The target is a DUF1643 domain-containing protein from Levilactobacillus, and the binder is a minibinder of 81 residues.

Target sequence: MIKSYPENYKVTDINRMNCRYSLEISAVDSDKEQDLIVLMENPSVGDEYEMDSTIQRLVDHVAKNYKKMIIVNVTPVVATSDLDKYIHEINEQKSKNVKVVKSIIDNASDEAELLVATGDLSNVKGSDELCKALQSSYVELMDMIGNTSLYDNMHVISLVGNENKKYGGHPLRKDTDCLDNLTDVTKVEHDAAWHLKEIKA
Starting binder, the first baseline: SPITDAERRHLQRRVAFGRDELEELKALPAVTQSQLDQVQDGIDEIEKQVAEAKENRDDLDDAIHALGNLMDSLEEAARNQ

Computed backbone of the complex, before any changes:
């Protein structure tokens, strides 16, 4: 389902022909001061002009709590079909994506927060090679993030994956309660793959 | 499956971003006019195919990626000279 953005949001992006590095959704007249960075797997069909179902759920349930919501991706590579065809591009874009996201973090509000919403990267639609490329991109990006203040303010909608390979769940869920009450998480200690675990209150 | 209006708009926006990238390539002295003409012709062909498409076509996505990769390669080569 495609919808226009509510008029109280201004939306901008950083794009190239094959890539979208960010989608920034800013509240026009908000009294909020904090930014949220949302990490997705790869760019969805929704863009700066119109929302898809994924963006709509984030706008409806999450964006209202922040000054800006800035969607970034494990890979910036855009595909309307099988991402598996573009593994070479995913690997080529890895370093540039890290640099762009770092710049976004450096320019974000003090005490900005991170929502990890990649979905289960251990079970990606496609080849094992694609899965490994996305996991490699994720680790490189999260290694950088772990050296920023975002590390102390990480959230997920829910944890997904098996007992030992937990990631942040994707925004498209049947149950919206998790979107209204995000879960605080941290990196599993000594886990080079950057699996996540819940921080118990 | 039939191409949706949203899918067509998405592809048209990717073409527009490609035209912006072509303008950036024109500023690189090492990129030849023949290379610029090749990129321009490719963008124009993809734009036409997107406008005419009736189905959601994987080969349109493939063509867009091939052209984007060509522009990336031209930029990299030009900056390394």
């Amino acid at each position: 389902m495609i919808k226009s953005y509510p008029e109280n949001y201004k939306v901008t992006d950083i794009n190239r022909m094959n890539c979208r590095y960010s989608l920034e959704i800013s509240a026009v007249d908000s009294d909020k001061e904090q930014d949220l960075i949302v990490l997705m797997e790869n760019p969805s069909v929704g863009d700066e002009y119109e929302m898809d179902s994924t963006i709509q759920r984030l706008v409806d349930h999450v964006a209202k709590n922040y000054k800006k919501m800035i969607i970034v991706n494990v890979t910036p590579v855009v595909a309307t079909s099988d991402l598996d065809k573009y593994i070479h591009e995913i690997n080529e874009q890895k370093s540039k994506n890290v640099k762009v996201v770092k710049s976004i973090i450096d320019n974000a509000s003090d005490e900005a927060e991170l929502l990890v919403a990649t979905g289960d990267l251990s079970n990606v639609k496609g080849s094992d090679e694609l899965c490994k490329a996305l996991q490699s991109s994720y680790v490189e990006l999260m290694d950088m993030i772990g050296n920023t203040s975002l590390y102390d303010n990480m959230h997920v909608i829910s944890l997904v994956g098996n007992e030992n390979k937990k990631y942040g769940g994707h925004p498209l869920r049947k149950d919206t309660d998790c979107l209204d009450n995000l879960t605080d998480v941290t990196k599993v200690e000594h886990d080079a793959a950057w699996h996540l675990k819940e921080i118990k209150a | 499956s039939p191409i949706t209006d949203a899918e067509r708009r998405h592809l048209q926006r990717r073409v527009a971003f490609g035209r912006d990238e072509l303008e950036e390539l024109k500023a690189l002295p090492a990129v030849t006019q023949s290379q610029l003409d090749q990129v321009q012709d490719g963008i124009d062909e993809i734009e036409k195919q997107v406008a005419e498409a009736k189905e959601n076509r994987d080969d349109l996505d493939d063509a867009i990626h091939a052209l984007g990769n060509l522009m990336d390669s031209l930029e990299e080569a030009a900056r390394n000279q």

Every structure and every outcome below comes from a prediction model; none of it has been tested in the lab.

Trial 1 makes four swaps: Arg9Ile and Arg13Lys on the binder's helix 1, and Asp62His and Gly68Tyr on helix 3. This variant is likely to bind the target far less avidly than the baseline, which stays as it is. In the baseline, Arg9 forms a salt bridge with the target's Glu50, and Arg13 forms salt bridges with the target's Asp47 and Glu50 while packing on Tyr49. Asp62 pairs with the target's Lys85 and hydrogen-bonds to its Tyr86, while Gly68 sits lightly near Met17 and Asn18. The model cannot settle on a pose for the variant, so there are no new contacts to read. Arg9Ile and Asp62His both remove a charge that has an opposite partner on the target, which may contribute, but the four swaps can't be told apart.

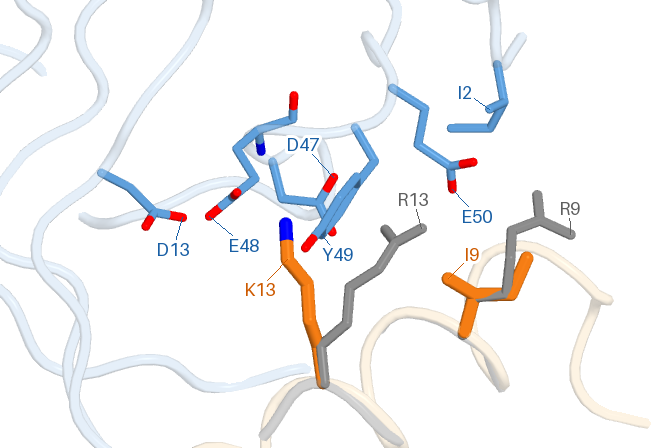
Binder swaps Arg9Ile and Arg13Lys near the target's Asp47, Tyr49 and Glu50, with the old side chains in gray, the new ones in orange and the target's residues in blue, the variant laid onto the earlier design's pose. In every panel, a dashed line is a polar contact in that particular model; the text goes by what most predictions agree on, which may be fewer bonds.

Trial 2 pairs Glu21Pro on helix 1 with His65Ile on helix 3. Glu21Pro and His65Ile on the binder: predicted binding far down vs. the baseline, which is kept. Glu21 starts out packed on the target's Arg16, with a side-chain hydrogen bond to the backbone of Met17. His65 is busier: it packs on the target's Asn18, Tyr86 and Glu89, and hydrogen-bonds to Glu89 and to the backbone of Val78. Again the model finds no pose it trusts. Proline is a poor fit inside a helix and isoleucine can't make histidine's hydrogen bonds, so either swap could plausibly do the damage.

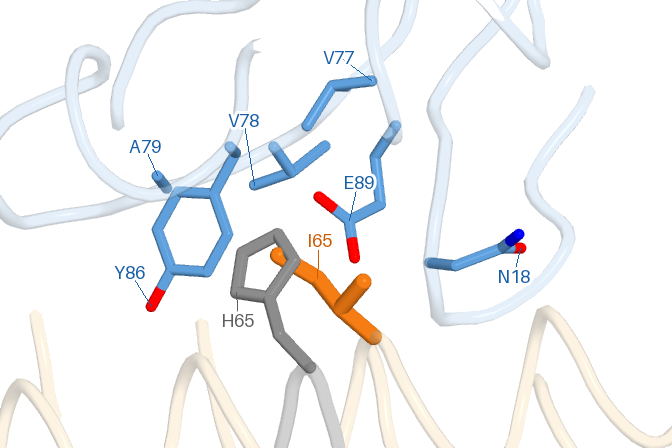
Binder swap His65Ile beside the target's Asn18, Val78, Tyr86 and Glu89.

Trial 3 returns to position 21 with a single swap, Glu21Met. Provided Glu21Met is present, the binder's hold on the target is predicted to stay about the same, and the baseline is unchanged. Met21 gives up the hydrogen bond to the target's Met17 but packs on both Arg16 and Met17. Nearby, the binder's Arg14 loses its own hydrogen bond to the Met17 backbone, while its Asp72 gains a salt bridge with Arg16. A plausible reading is that greasy contact with Met17 makes up for the lost polar one.

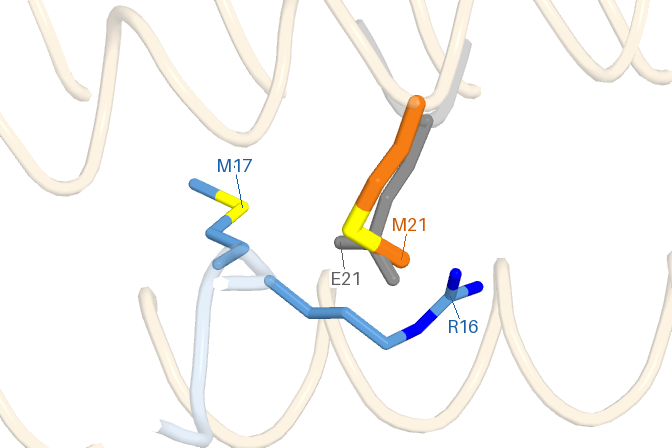
Binder swap Glu21Met beside the target's Arg16 and Met17.

Trial 4 combines Gly18Ser on helix 1 with Asp58Glu on helix 3. The Gly18Ser and Asp58Glu form of the binder is predicted to grip the target far less tightly, so neither swap is carried forward. Both positions lie at the fringe: residue 18 only grazes the target's Met17 before and after, and residue 58 stays loosely placed near Lys85. Elsewhere, the binder's Glu24 loses its salt bridge with the target's Arg16, while Arg13, Arg57 and Asp61 each pick up a packing contact. One lost salt bridge seems too little to account for so large a drop, and the contacts offer no fuller explanation.

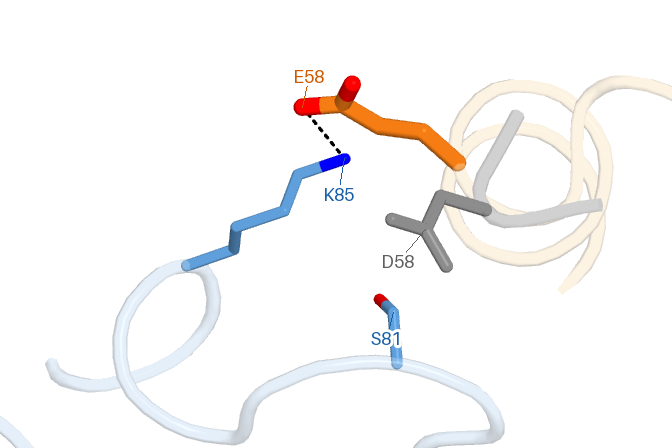
Binder swap Asp58Glu near the target's Ser81 and Lys85.

Trial 5 makes four swaps: His10Phe and Glu21Leu on helix 1, Asp61Thr and Gly68Ile on helix 3. The effect of this set on binding is predicted to be strongly negative, and the baseline stands. Much of the new contact looks attractive. Phe10 packs on the target's Val45, Val78 and Thr80, where His10 touched only Thr80; Leu21 packs on Met17, and Ile68 on Met17 and Asn18. On the other side of the ledger, Thr61 loses the hydrogen bond and packing that Asp61 had with the target's Tyr86, and the binder's Glu24 loses its salt bridge with Arg16. The added greasy surface may not repay those polar losses, though no single swap can be blamed.

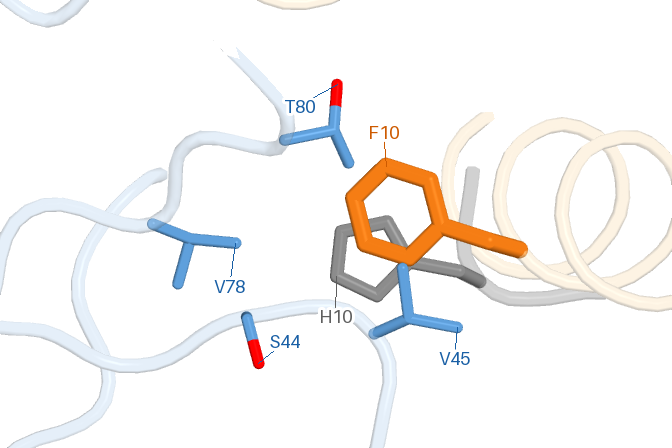
Binder swap His10Phe near the target's Val45, Val78 and Thr80.

Trial 6 changes two helix 3 positions, Asp61Glu and Asn69Met. The variant is likely to bind the target more avidly than the baseline, and both swaps are carried forward. Asp61 had held the target's Tyr86. Glu61 instead packs on Ala79 and hydrogen-bonds to Thr80, through both its side chain and its backbone. Met69 keeps the packing on the target's Glu89 that Asn69 had and adds His88. The binder's Arg57 also gains a hydrogen bond to Thr80, and Asp72 a salt bridge with Arg16. Glutamate's extra length may help it reach the Thr80 loop, but the two swaps came together and share the credit.

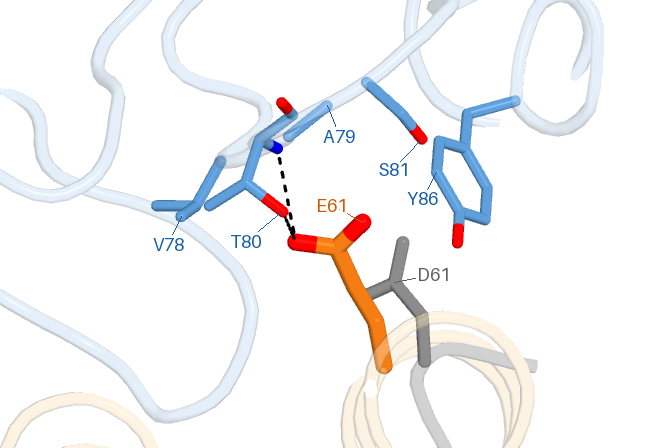
Binder swap Asp61Glu near the target's Ala79, Thr80, Ser81 and Tyr86.

Trial 7 is a single swap on helix 1, Phe17Tyr. Phe17Tyr on the binder: predicted binding up vs. the baseline, so Tyr17 joins Glu61 and Met69 in the new one. Phe17 packed on the target's Asn15 and Arg16. Tyr17 keeps both of those contacts, adds packing on Glu48, and hydrogen-bonds to Asn15 and Glu48. Tyrosine is phenylalanine plus a hydroxyl, and in such polar surroundings that hydroxyl is the likely source of the gain.

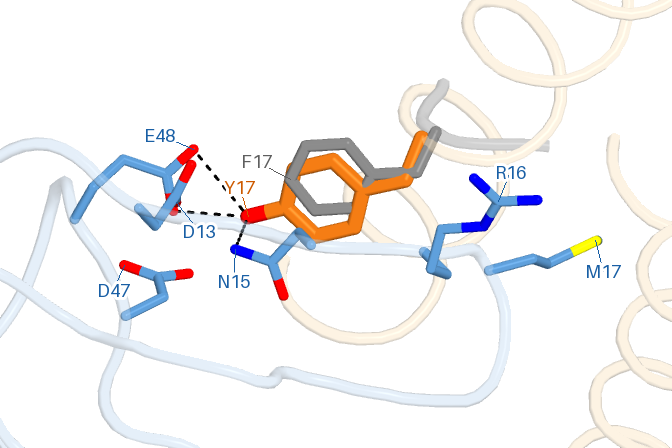
Binder swap Phe17Tyr beside the target's Asn15, Arg16 and Glu48.

Trial 8 tries Arg13His, Gly18Tyr and Glu21Trp on helix 1 together with Glu75Val on helix 3. Provided these four swaps are present, the binder's hold on the target is predicted to loosen greatly, and the baseline is kept. Before the change, Arg13 bridges to the target's Asp47 and Glu50, while Glu21 and Glu75 both form salt bridges with Arg16. Gly18 barely meets Met17. The model reaches no reliable pose for the variant. Three charged residues that faced opposite charges are replaced at once, which may be reason enough, but their shares can't be separated.

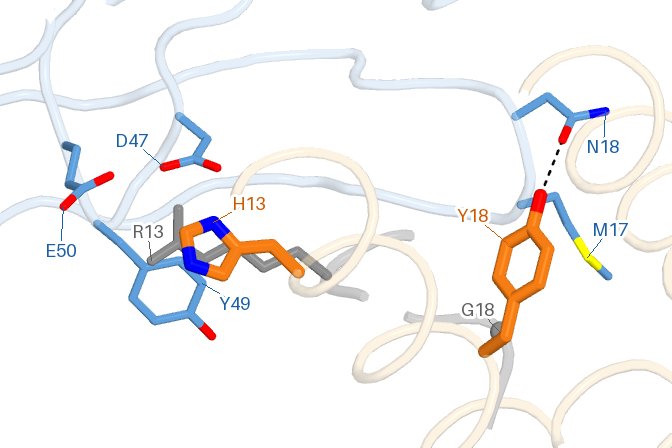
Binder swaps Arg13His and Gly18Tyr near the target's Met17, Asp47, Tyr49 and Glu50.

Trial 9 swaps one helix 3 residue, Leu70Phe. The Leu70Phe form of the binder is predicted to grip the target less tightly, and Leu70 stays. Neither side chain has a lasting contact with the target. Further off, the binder's Glu75 gains a salt bridge with the target's Lys96, and Arg13 loses its packing on Glu50. Those small shifts don't explain the result, and the cause may lie within the binder itself.

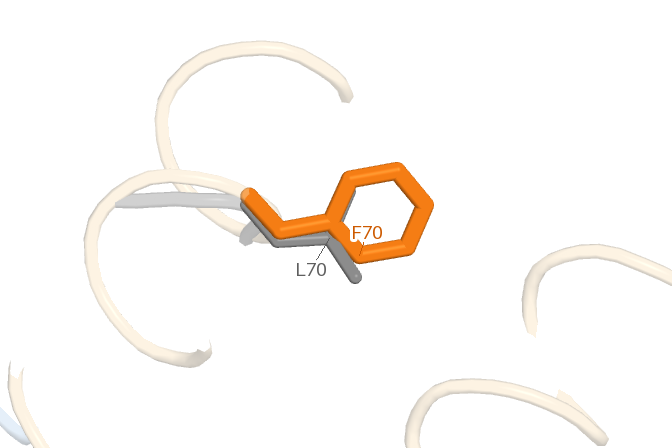
Binder swap Leu70Phe, with no target residue close enough to be drawn.

Trial 10 alters two neighbors on helix 3, Gly68Asn and Met69Thr. The effect of Gly68Asn with Met69Thr on binding is predicted to be strongly negative, and the baseline does not move. Yet Asn68 looks productive: it hydrogen-bonds to the target's Asn18 and to the backbone of Met17, and packs on both. Thr69, shorter than Met69, loses most of the packing on Glu89. Added contacts at position 68 clearly don't guarantee a better prediction. The lost packing at 69 may matter, but it looks small beside the size of the drop.

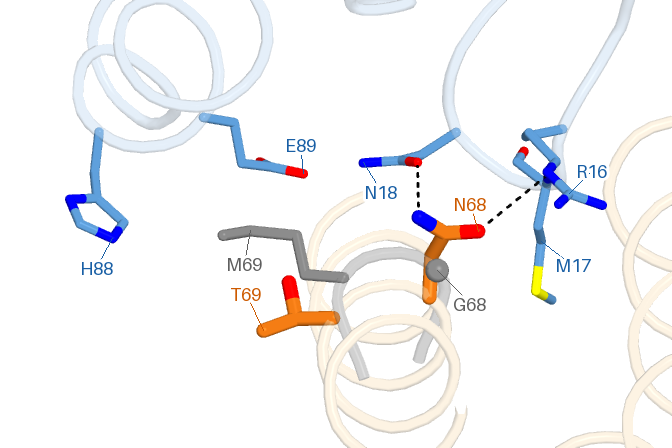
Binder swaps Gly68Asn and Met69Thr near the target's Met17, Asn18 and Glu89.

Trial 11 puts two hydrophobic residues on helix 3, Glu61Ile and His65Phe. This variant is likely to bind the target far less avidly than the baseline, so Glu61 and His65 remain. Glu61 had hydrogen bonds to the target's Thr80 and Ser81 and packed on Ala79 and Tyr86; Ile61 only brushes Tyr86. Phe65 packs on Val77, Val78 and Tyr86, but gives up His65's hydrogen bonds to Glu89 and to the Val78 backbone. The likely problem is the loss of several polar contacts at once, shared between the two swaps.

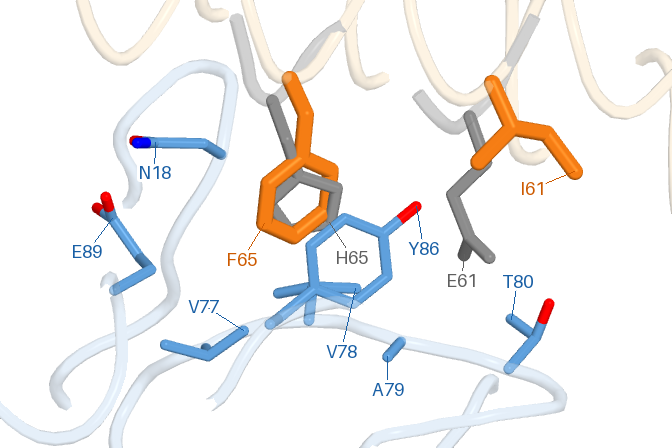
Binder swaps Glu61Ile and His65Phe near the target's Val78, Thr80, Tyr86 and Glu89.

Trial 12 changes two helix 1 positions, Arg14Ala and Glu21Arg. Arg14Ala and Glu21Arg on the binder: predicted binding roughly flat vs. the baseline, which is retained. Ala14 loses Arg14's packing on the target's Val78 and its hydrogen bond to the Met17 backbone. Arg21 sits close to the target's Arg16, a like charge, yet it hydrogen-bonds to Asn18 and to the Arg16 backbone. Tyr17 shifts as well, trading some packing for a hydrogen bond to the target's Asp13. The new hydrogen bonds may offset what is lost.

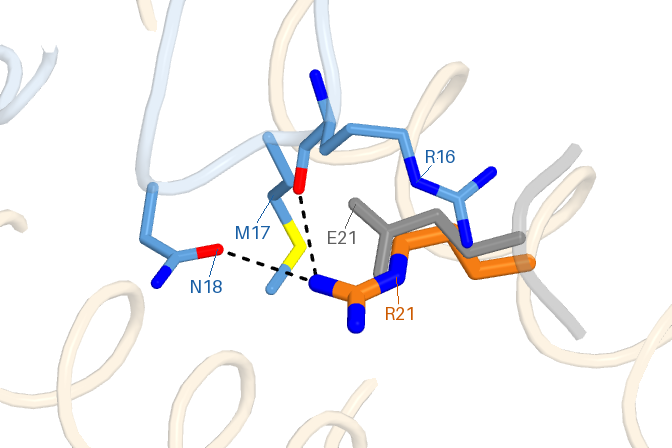
Binder swap Glu21Arg beside the target's Arg16, Met17 and Asn18.

Trial 13 combines Tyr17Ile on helix 1 with Glu61Ser on helix 3. Provided both are present, the binder's hold on the target is predicted to remain about the same, and the baseline keeps Tyr17 and Glu61. Ile17 packs on the target's Asn15, Arg16 and Met17 but has no hydrogen bonds to Asn15 or Glu48. Ser61 only grazes Tyr86, without Glu61's bonds to Thr80 and Ser81. So many lost contacts would suggest a weaker design, and the contacts don't explain why the prediction holds up.

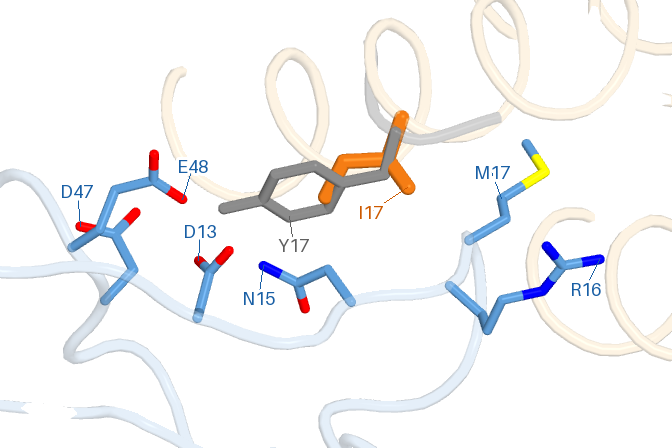
Binder swap Tyr17Ile near the target's Asn15, Arg16, Met17 and Glu48.

Trial 14 makes four swaps: Glu21Gln on helix 1, and Asp58Asn, Met69Ser and Asp72Asn on helix 3. This form of the binder is predicted to grip the target more tightly, and all four swaps enter the baseline. Gln21 keeps the packing on the target's Arg16 and the hydrogen bond to the Met17 backbone, but not the salt bridge. Asn58 stays as marginal as Asp58 was. Ser69 replaces packing on Glu89 with hydrogen bonds to Asn18 and Glu89. Asn72 keeps its bond to Asn18 while losing a salt bridge with Arg16 and a bond to Gln93. Ser69's polar contacts may help, but nothing here isolates them.

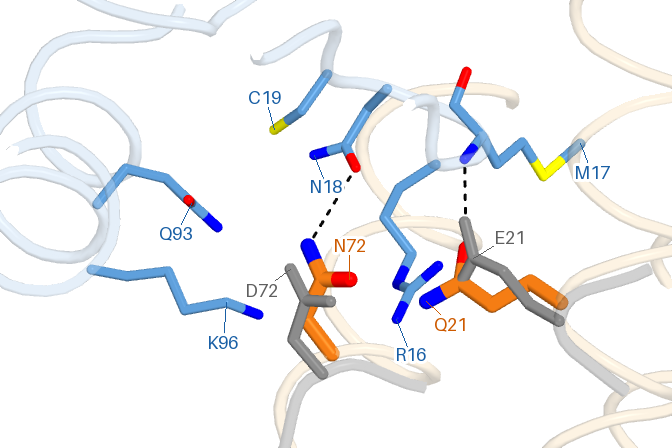
Binder swaps Glu21Gln and Asp72Asn near the target's Arg16, Met17, Asn18 and Gln93.

Trial 15 is a single swap on helix 3, Glu76Ser. The effect of Glu76Ser on binding is predicted to be roughly neutral, and Glu76 stays. Neither residue has a steady contact with the target, which fits a position that adds little to the interface.

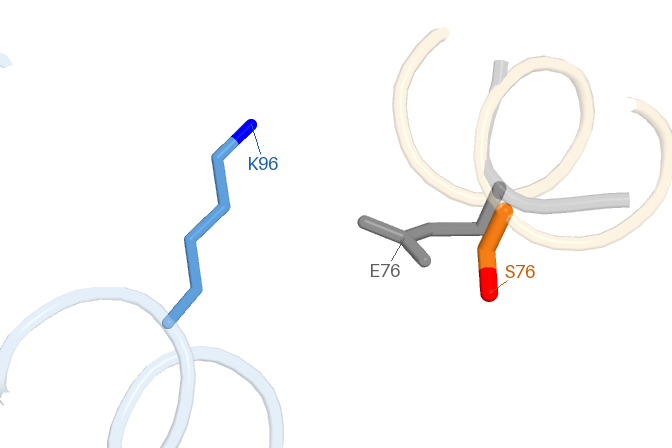
Binder swap Glu76Ser, with the target's Lys96 drawn.

Trial 16 tests Gly68Ile on its own. The Gly68Ile variant is likely to bind the target far less avidly than the baseline, which keeps its glycine. Ile68 packs on the target's Met17 and Asn18, where Gly68 hardly made contact. Meanwhile the binder's His10 loses its packing on Thr80, and Glu61 loses its packing on Tyr86 and its hydrogen bond to the Thr80 backbone. A likely reading is that this spot lacks room for a bulky side chain, so local packing comes at the expense of contacts elsewhere.

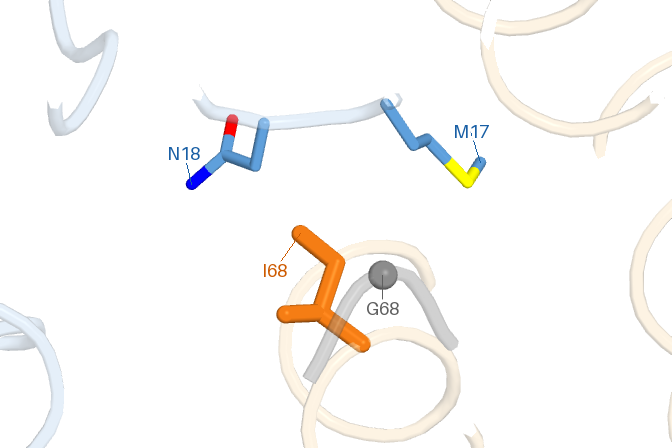
Binder swap Gly68Ile beside the target's Met17 and Asn18.

Trial 17 changes two helix 3 neighbors, Glu61Gln and Asp62Val. Glu61Gln and Asp62Val on the binder: predicted binding about flat vs. the baseline, which is left alone. Gln61 still packs on the target's Tyr86 and hydrogen-bonds to Thr80, Tyr86 and the Ser81 backbone. Val62 loses Asp62's salt bridge with Lys85 and its hydrogen bond to Tyr86. Glutamine's polar contacts may cover for that loss.

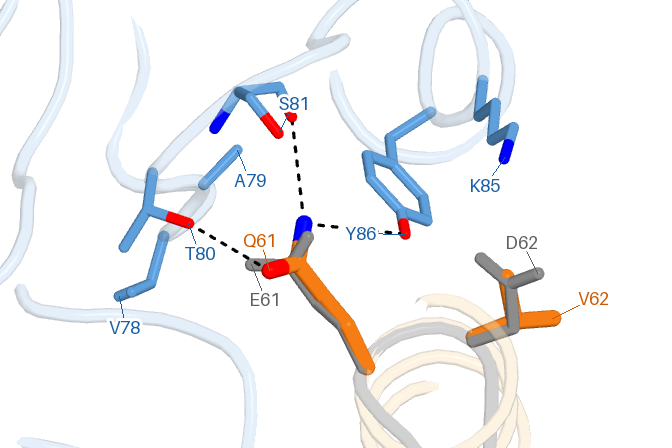
Binder swaps Glu61Gln and Asp62Val near the target's Thr80, Ser81, Lys85 and Tyr86.

Trial 18 restores two acids, Gln21Glu on helix 1 and Asn72Asp on helix 3. Provided both are present, the binder's hold on the target is predicted to loosen, so Gln21 and Asn72 stay. Glu21 makes the same contacts with the target's Arg16 and Met17 as Gln21. Asp72 keeps its bond to Asn18 and adds one to Gln93, but the binder's Ser69 loses its hydrogen bond to Asn18. That loss may contribute, though the contacts give only a partial account.

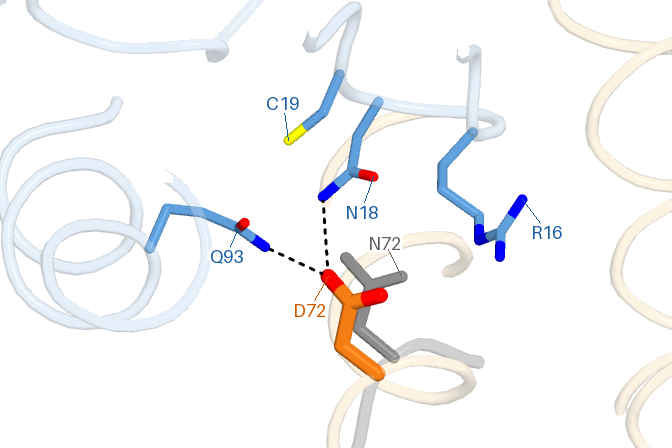
Binder swap Asn72Asp near the target's Arg16, Asn18 and Gln93.

The overall best is therefore the design from trial 14, predicted to bind far better than the starting one. It differs from the start by Phe17Tyr, Glu21Gln, Asp58Asn, Asp61Glu, Asn69Ser and Asp72Asn.

Final binder: SPITDAERRHLQRRVAYGRDQLEELKALPAVTQSQLDQVQDGIDEIEKQVAEAKENRNDLEDAIHALGSLMNSLEEAARNQ

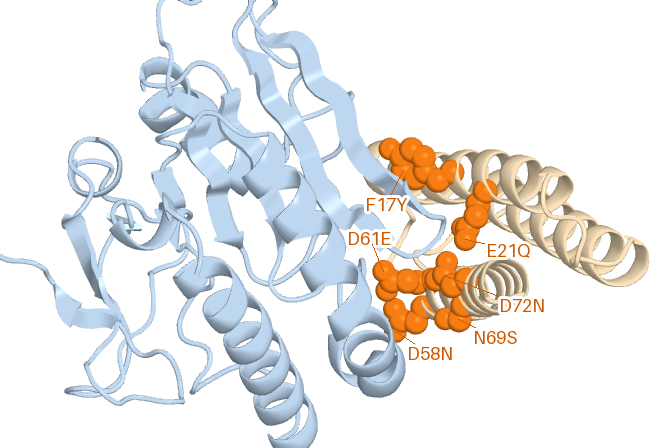
The whole final complex, with the target in pale blue, the binder in pale orange, and the side chains that differ from the start as orange spheres.

What this target seems to want is a largely polar, charge-matched surface on helices 1 and 3. On helix 1, the predictions favor arginine at 9 and 13, facing the target's Asp47 and Glu50, although replacements there were only tried in groups. Position 17 favors tyrosine over phenylalanine, the clearest single gain; isoleucine held level alongside another swap, so the aromatic ring is not strictly required. Position 21 is tolerant: methionine alone changes little, and glutamine belongs to the best design. Proline there is best avoided, though it was only tried beside a change at 65.

On helix 3, His65 bonds to the target's Glu89 and the Val78 backbone, and both hydrophobic replacements appeared in much weaker pairs. Position 61 suits a polar side chain that can reach Thr80; serine and glutamine held level in pairs, while threonine and isoleucine appeared only in poor combinations. Serine at 69 and asparagine at 72 are favored as part of a group, not individually proven. Asp62's salt bridge with Lys85 may be dispensable when position 61 is glutamine.

The firmest warning concerns Gly68: isoleucine alone is strongly unfavorable, and every combination that filled this position also fared far worse. Leu70 is also best left alone, despite having no steady contact with the target. More broadly, extra contact is not a reliable guide here, since several swaps gained packing or hydrogen bonds while the predicted binding fell.